The target is a DUF4142 domain-containing protein from Adhaeribacter.

Target sequence: MNKLLLRRKILFLLLAALGATSCDDDDDDNDPKLTVQEFMQQAAASDMFEITTGGLAAQKGVMAEVKTFGAMLVTDHTKSSAELRTLATQKNVALPNPVPLPADKQQKVTTLQGQNGSAFDRQFAQMQVDAHEEAIDLFEDADEDITDTEVQAFVDKTLPVLRMHLQEAKKLEDMTD

Starting binder sequence: SLSEEEITFLKASIILELFYQIQGLVESAEEKIESIFSDEAKQDEVERLIEKYDETKDVDAFFDEVEAWLRSQ

The two are predicted to dock like this:
């Protein structure tokens, strides 16, 4: 609900800021393509967030379904993070050690650390829906913009997992309402 | 023997510590493994599996071997 409103507000503000121009092919033609380096850095940060918050949920979650989902996020995103680092080495892309979390993601981790009980479970589920929609958008952008065949294979392998996680997160959001 | 729930959470705990080691957030997973398992033989086996991962970089094999080992406990 709020995510859809936030996305529509962002799109509305962009259209309002560009209101004298066509938003059609010109906007698409001028948008910079996602680079391999940008994709890998953002995918690594996404994995760091999911592993960190998944670990919190496995420890602090109240509902068994929340704890189990947290454990799955740790397992699946650690796998994708390890594969991503191998691919980064092959593509001569430097990834930080450790991967930093963006400030907004760090604040979400801090929020979850301060919450307990059903409030934790509800906030965690909501954050996971948002984070996985963002991750899917990133991976779909990589599919469109990046032609490297090994990156394409990584995207093809990972997108189904992200989509399954999103569906589980939506179930948890409904259960924690 | 370990329940399915215990296997799931212990597997995730071992994997999380490997992840922190890969990120350079800890020098090695050994200290955290010692906090998870008090039995020295179990500590040694988890460390052996992590060392095998360091040699092979085969994450799928590591996950499968950790799970198989936990199920044997």
């Amino acid at each position: 609900m709020n995510k859809l409103l936030l996305r529509r507000k962002i799109l509305f503000l962009l259209l309002a800021a560009l209101g004298a121009t066509s938003c059609d092919d010109d906007d698409d033609d001028n948008d910079p393509k996602l680079t391999v380096q940008e994709f890998m850095q953002q995918a690594a940060a996404s994995d760091m967030f999911e592993i960190t918050t998944g670990g919190l949920a496995a420890q602090k979650g109240v509902m068994a379904e929340v704890k189990t989902f947290g454990a799955m996020l740790v397992t699946d995103h650690t796998k994708s993070s390890a594969e991503l680092r191998t691919l980064a080495t092959q593509k001569n892309v430097a990834l930080p050690n450790p991967v930093p979390l963006p400030a907004d993601k760090q604040q979400k981790v801090t929020t979850l650390q301060g919450q307990n009980g059903s409030a934790f479970d509800r906030q965690f589920a909501q954050m996971q829906v948002d984070a996985h929609e963002e991750a899917i958008d990133l991976f779909e952008d990589a599919d469109e913009d990046i032609t490297d065949t090994e990156v394409q294979a990584f995207v093809d392998k990972t997108l189904p997992v992200l989509r399954m996680h999103l569906q589980e997160a939506k179930k948890l959001e409904d259960m924690t309402d | 023997s370990l329940s399915e729930e215990e296997i799931t959470f212990l597997k995730a705990s071992i994997i999380l510590e490997l992840f922190y080691q890969i990120q350079g957030l800890v020098e090695s997973a050994e200290e955290k493994i010692e906090s998870i398992f008090s039995d020295e033989a179990k500590q040694d086996e988890v460390e052996r599996l992590i060392e095998k991962y360091d040699e092979t970089k085969d994450v799928d094999a590591f996950f499968d071997e950790v799970e198989a080992w936990l199920r044997s406990q």

All structures and outcomes here are computational predictions, and none has been measured.

## Trial 1: Leu25 and Phe63

The binder's Leu25 rests on target Pro98, and its Phe63 lies against target Thr75, Thr78 and Lys79. What happens with glutamine in place of Leu25 and leucine in place of Phe63?

Result: Computed binding goes down, so the starting design remains the current lead. Gln25 still meets Pro98, but Leu63 misses Thr78. Both mutations reduce nonpolar surface, which may explain the loss.

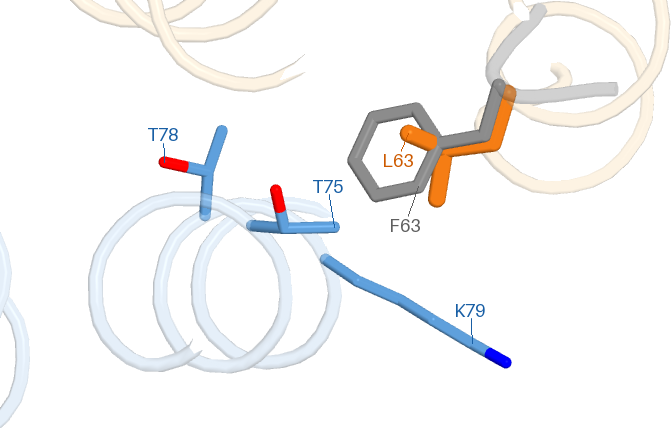
Leucine in place of Phe63, with the old side chain gray, the new one orange, and target Thr75, Thr78 and Lys79 blue. Throughout, dashed lines are the polar contacts of just the one model drawn; some don't hold up in repeat predictions, and the text doesn't count them.

## Trial 2: Leu16 and Ile22

Leu16, in the binder's first helix, contacts target Val74, while Ile22 grazes target Asn97. How does tyrosine in place of each fare?

Result: The variant is predicted to bind far worse. Tyr16 also reaches target Ile51 and Gly55, but binder Ile15 loses target Thr75 and binder Val59 loses target Lys79. The bulky rings may disturb their neighbors' fit.

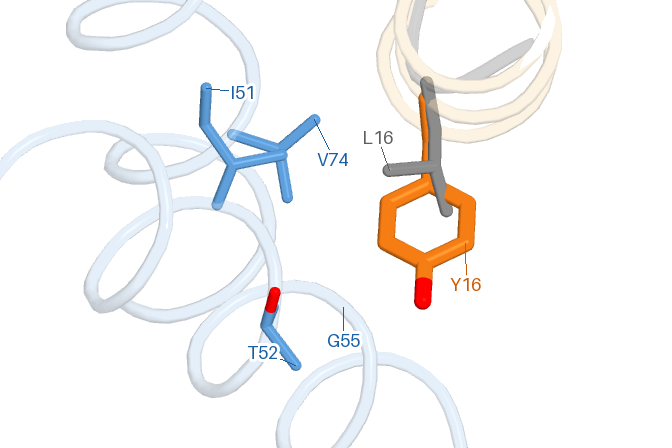
Tyrosine in place of Leu16, with target Ile51, Thr52, Gly55 and Val74.

## Trial 3: Val59

Val59, in the binder's fourth helix, sits against target Lys79 and Ala82. What does isoleucine in place of Val59 do?

Result: Computed binding goes up, and this becomes the current lead. Ile59 touches the same residues, while binder Phe63 loses target Thr78. The extra carbon may fit more snugly here, though no new contact shows it.

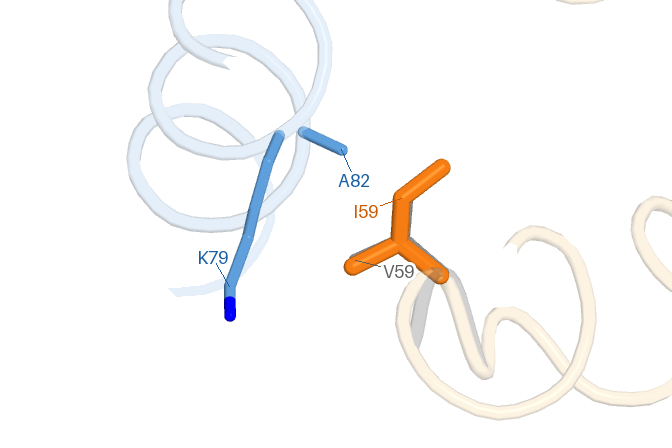
Isoleucine in place of Val59, the old binder overlaid on the new pose, with target Lys79 and Ala82.

## Trial 4: Thr8 and Gly24

Thr8 brushes target Ala71, and Gly24, in a binder loop, has no consistent partner. What follows from isoleucine in place of Thr8 and tryptophan in place of Gly24?

Result: The pair is expected to reduce affinity sharply, and the binder can no longer be placed reliably. The loop may need glycine's flexibility, but either mutation could be responsible.

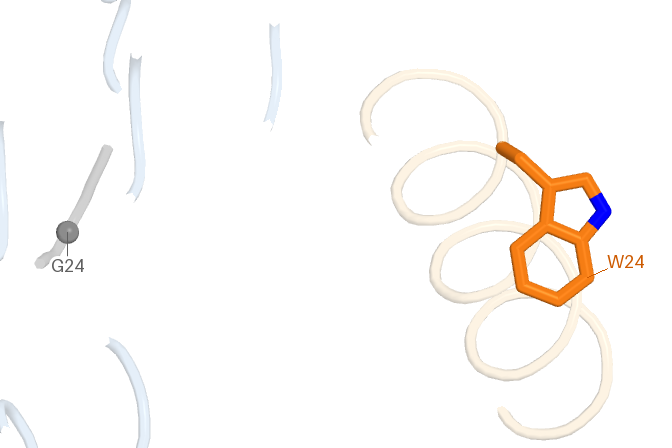
Tryptophan in place of Gly24, overlaid on the earlier pose, with no target residue close enough to show.

## Trial 5: Ile15 and Gln21

Ile15 lies against target Val74, Thr75 and Thr78, whereas Gln21 makes no lasting contact. What about glycine in place of Ile15 and tyrosine in place of Gln21?

Result: The design is predicted to bind better, and both mutations join the current lead. Gly15 only skims Thr78, and Tyr21 has no regular partner. Binder Phe19 trades Thr78 for target Ser81, Ile59 gains target Glu83, and Phe63 regains Thr78, although Asp60 loses its salt bridge to target Lys79. Removing a side chain may let the helices settle differently, but Tyr21 could also contribute.

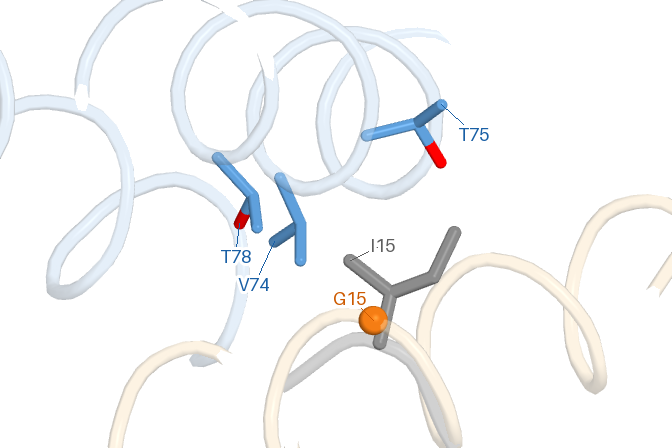
Glycine in place of Ile15, with target Val74, Thr75 and Thr78.

## Trial 6: Leu16 and Lys57

Leu16 meets target Val74, and the binder's loop residue Lys57 lightly touches target Thr86. How do isoleucine in place of Leu16 and histidine in place of Lys57 compare?

Result: Computed binding goes down. The contacts stay the same and offer no explanation. Isoleucine branches close to the backbone and may suit this helix less well than leucine.

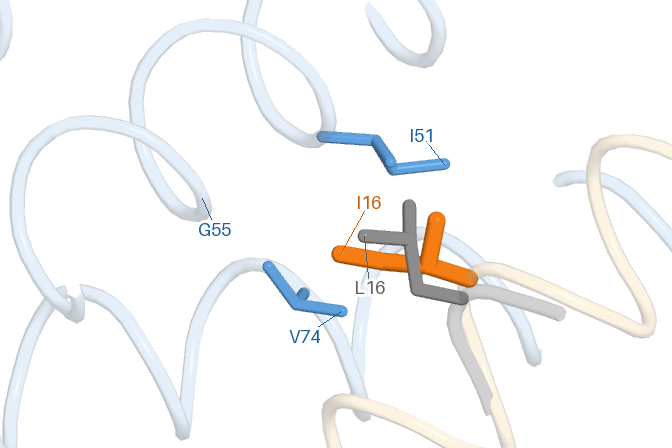
Isoleucine in place of Leu16, with target Ile51, Gly55 and Val74.

## Trial 7: Thr8 and Lys57

Thr8 and Lys57 only graze target Ala71 and Thr86, respectively. What comes of asparagine in place of Thr8 and phenylalanine in place of Lys57?

Result: Predicted binding drops steeply, with no dependable pose. Thr8 also changed in trial 4, so it may matter more than its faint contact suggests, though neither trial isolates it.

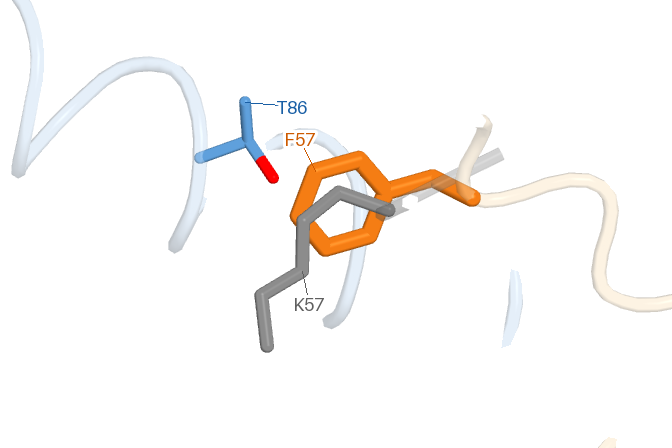
Phenylalanine in place of Lys57, overlaid on the earlier pose, with target Thr86.

## Trial 8: Ile59 and Trp69

Ile59 contacts target Lys79, Ala82 and Glu83, while Trp69, in the same binder helix, has no stable target partner. What happens with valine in place of Ile59 and phenylalanine in place of Trp69?

Result: This is predicted to destabilize the complex greatly, leaving the binder's position uncertain. Valine gave a defined pose in the starting design, so suspicion falls on the loss of Trp69, which may support the binder's fold.

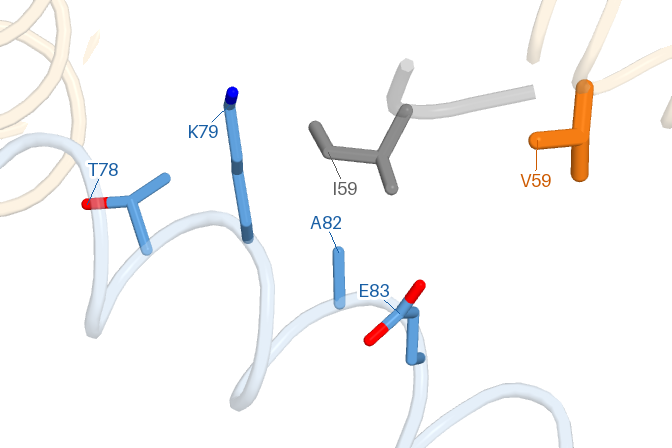
Valine in place of Ile59, overlaid on the earlier pose, with target Thr78, Lys79, Ala82 and Glu83.

## Trial 9: Ser13 and Ile59

Ser13 has no regular target contact, and Ile59 meets target Lys79, Ala82 and Glu83. What if alanine goes in place of Ser13 and valine in place of Ile59?

Result: Computed binding is about unchanged, and the current lead stays. Val59 keeps all three contacts, and Ala13 adds none. This points further toward the Trp69 mutation as the cause in trial 8.

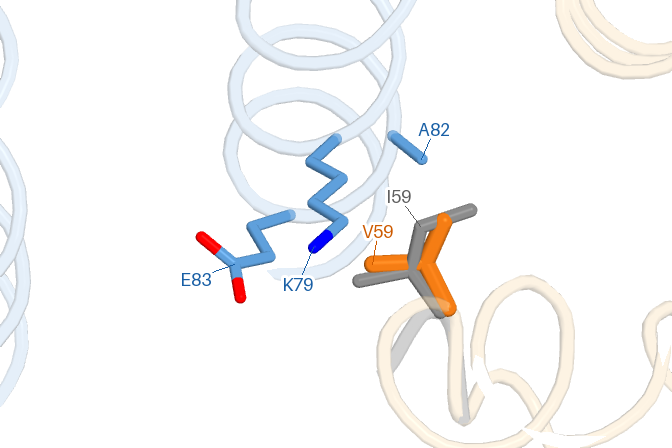
Valine in place of Ile59, the old binder overlaid on the new pose, with target Lys79, Ala82 and Glu83.

## Trial 10: Leu16 and Ile59

Leu16 touches target Val74, and Ile59 spans target Lys79, Ala82 and Glu83. What is the effect of isoleucine in place of Leu16 and leucine in place of Ile59?

Result: The variant is predicted to bind much worse, and the pose moves. Ile16 keeps Val74, but Leu59 holds only Lys79. Binder Phe9 leaves target Lys67 and Ala71 for Gln59, and binder Gln23 leaves target Pro98. New polar links, from Gln23 to target Arg85 and from Asp60 to Lys79, apparently fail to compensate. Side-chain shape seems to matter at one or both sites, since size is unchanged.

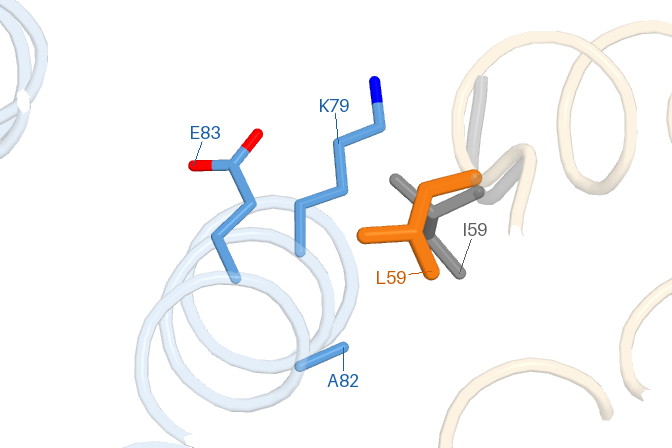
Leucine in place of Ile59, the old binder overlaid on the new pose, with target Lys79, Ala82 and Glu83.

## Trial 11: Phe9 and Leu16

Phe9 lies among target Ala58, Lys67, Thr68 and Ala71, and Leu16 against target Val74. How do leucine in place of Phe9 and histidine in place of Leu16 fare?

Result: Computed binding falls a long way, and no reliable pose emerges. Polar histidine probably suits the nonpolar Val74 poorly, though the smaller residue at position 9 may contribute.

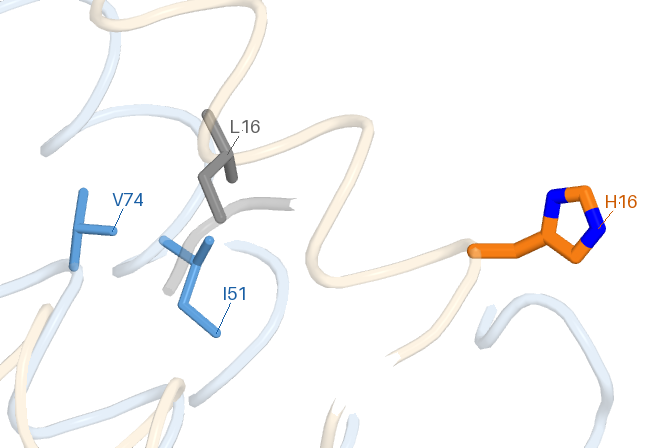
Histidine in place of Leu16, overlaid on the earlier pose, with target Ile51 and Val74.

## Trial 12: Glu17 and Glu30

Neither Glu17 nor Glu30, in the binder's first and second helices, consistently touches the target. What do alanine in place of Glu17 and leucine in place of Glu30 do?

Result: They are expected to enhance affinity, and both enter the current lead. Neither makes a steady contact, so the interface does not explain the gain. Shedding negative charge might help this acidic binder fold.

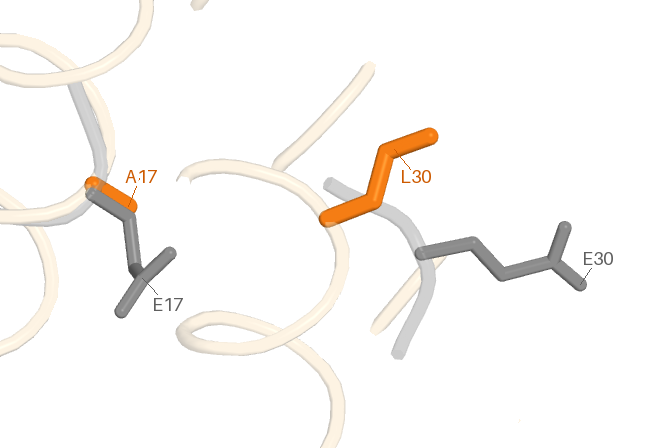
Leucine in place of Glu30 and alanine in place of Glu17, with no target residue close enough to show.

## Trial 13: Ala12 and Phe19

Ala12 sits against target Ala71 and Val74, and Phe19 against target Met48, Ile51 and Ser81. What happens with serine in place of Ala12 and histidine in place of Phe19?

Result: Predicted affinity holds about steady, and neither mutation is kept. Ser12 retains both partners, while His19 loses only Ser81. A small residue and a flat ring may be close enough substitutes.

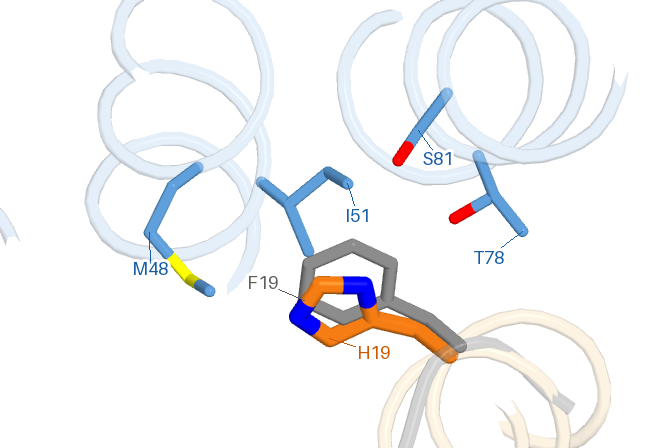
Histidine in place of Phe19, with target Met48, Ile51, Thr78 and Ser81.

## Trial 14: Phe63

Phe63 covers target Thr75, Thr78 and Lys79. Does tyrosine in place of Phe63 make a difference?

Result: Computed binding hardly moves, so phenylalanine stays. Tyr63 keeps Thr75 and Lys79 but misses Thr78, suggesting that this contact is dispensable and does not alone explain trial 1.

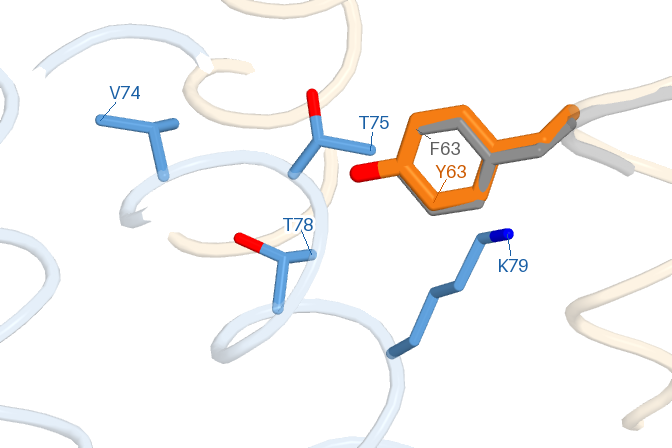
Tyrosine in place of Phe63, with target Val74, Thr75, Thr78 and Lys79.

## Trial 15: Phe19 and Asp60

Phe19 contacts target Met48, Ile51 and Ser81. Binder Asp60 now forms a salt bridge with target Lys157 but lies near the like-charged target Glu83. What about isoleucine in place of Phe19 and histidine in place of Asp60?

Result: The pair is predicted to destabilize the complex. Ile19 swaps Ser81 for target Thr78, and His60 hydrogen-bonds to Glu83 and Lys157. Binder Ile22 loses target Ala82, and Gln23 loses its hydrogen bond to the backbone of target Val99. Removing the ring at position 19 may unsettle these neighbors.

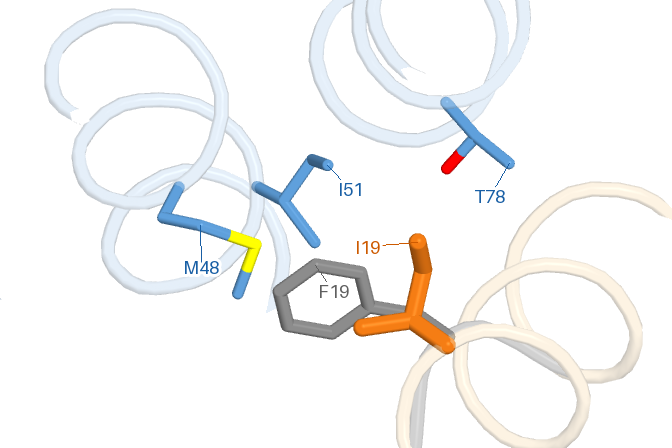
Isoleucine in place of Phe19, the old binder overlaid on the new pose, with target Met48, Ile51 and Thr78.

## Trial 16: Lys57 and Asp60

Lys57 brushes target Thr86, and Asp60 pairs with target Lys157, near Glu83. What follows from valine in place of Lys57 and leucine in place of Asp60?

Result: The design is predicted to bind about as well, and the current lead stands. Val57 still grazes Thr86, and Leu60 rests on target Lys79. Binder Gln43 gains a hydrogen bond to target Lys3, while Ile22 loses target Ala82. Losing the salt bridge may be offset by relief from Glu83's repulsion.

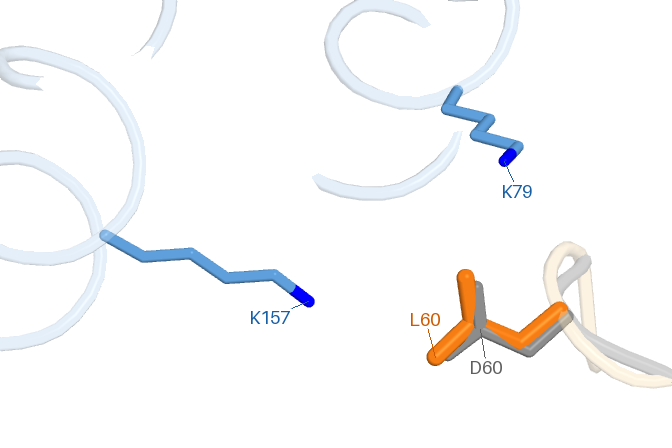
Leucine in place of Asp60, the old binder overlaid on the new pose, with target Lys79 and Lys157.

## Trial 17: Phe9 and Leu30

Phe9 meets target Ala58, Lys67 and Ala71, while Leu30 has no steady partner. How do isoleucine in place of Phe9 and glutamate in place of Leu30 compare?

Result: Computed binding stays level, and neither is adopted. Ile9 keeps only Lys67, while binder Glu5 gains target Thr68. Neither the ring nor Leu30 seems essential, hinting that His16 mattered more in trial 11 and Ala17 in trial 12.

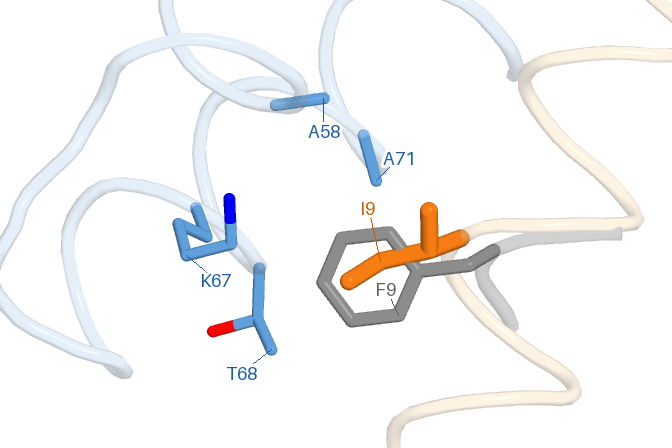
Isoleucine in place of Phe9, with target Ala58, Lys67, Thr68 and Ala71.

## Trial 18: Ile59

Ile59 lies against target Lys79, Ala82 and Glu83. What does valine in place of Ile59 do by itself?

Result: Predicted affinity is essentially the same, and isoleucine is retained. Val59 keeps these contacts, and binder Asp60 regains its salt bridge to Lys79. Isoleucine's earlier advantage seems to depend on the surrounding design.

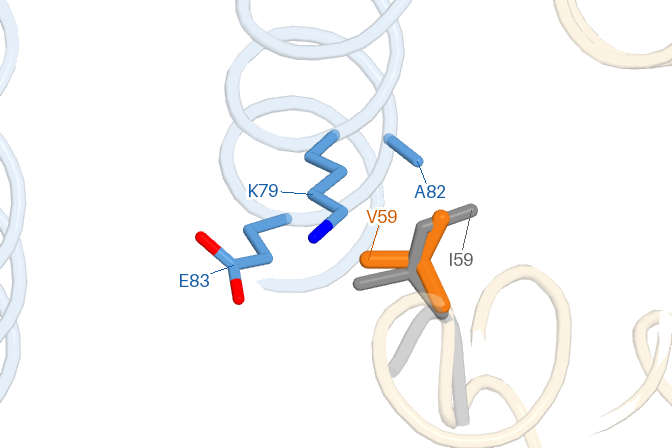
Valine in place of Ile59, with target Lys79, Ala82 and Glu83.

## What the predictions favor

The best design comes from trial 12 and carries the mutations to Gly15, Ala17, Tyr21, Leu30 and Ile59. It is predicted to bind far better than the start, with a confidently modelled interface.

Final sequence: SLSEEEITFLKASIGLALFYYIQGLVESALEKIESIFSDEAKQDEVERLIEKYDETKDIDAFFDEVEAWLRSQ

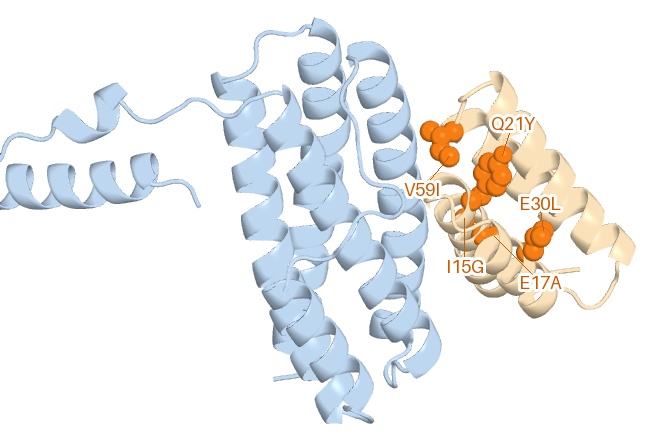
The final complex, with the target pale blue, the binder pale orange, and side chains that differ from the start as orange spheres.

The predictions favor largely nonpolar packing from the binder's first and fourth helices. In the first, Phe9 covers target Ala58, Lys67 and Ala71, though isoleucine is tolerated. A small residue at position 12 fits target Ala71 and Val74, and a ring at 19 suits target Met48 and Ile51. Ile22 meets target Ala82 and Arg85, Gln23 hydrogen-bonds to the backbone of target Val99, and the loop residue Leu25 rests on target Pro98. Glycine at 15, tested only with Tyr21, is favored over the original isoleucine.

In the fourth helix, the predictions favor isoleucine or valine at 59, against target Lys79, Ala82 and Glu83, and an aromatic ring at 63, against target Thr75 and Lys79. The salt bridge from Asp60 appears optional.

Leucine at 59 and replacements for Thr8, Leu16, Gly24 or Trp69 look best avoided. Every variant carrying one is predicted to bind worse, although each also carries a second mutation that may share the blame.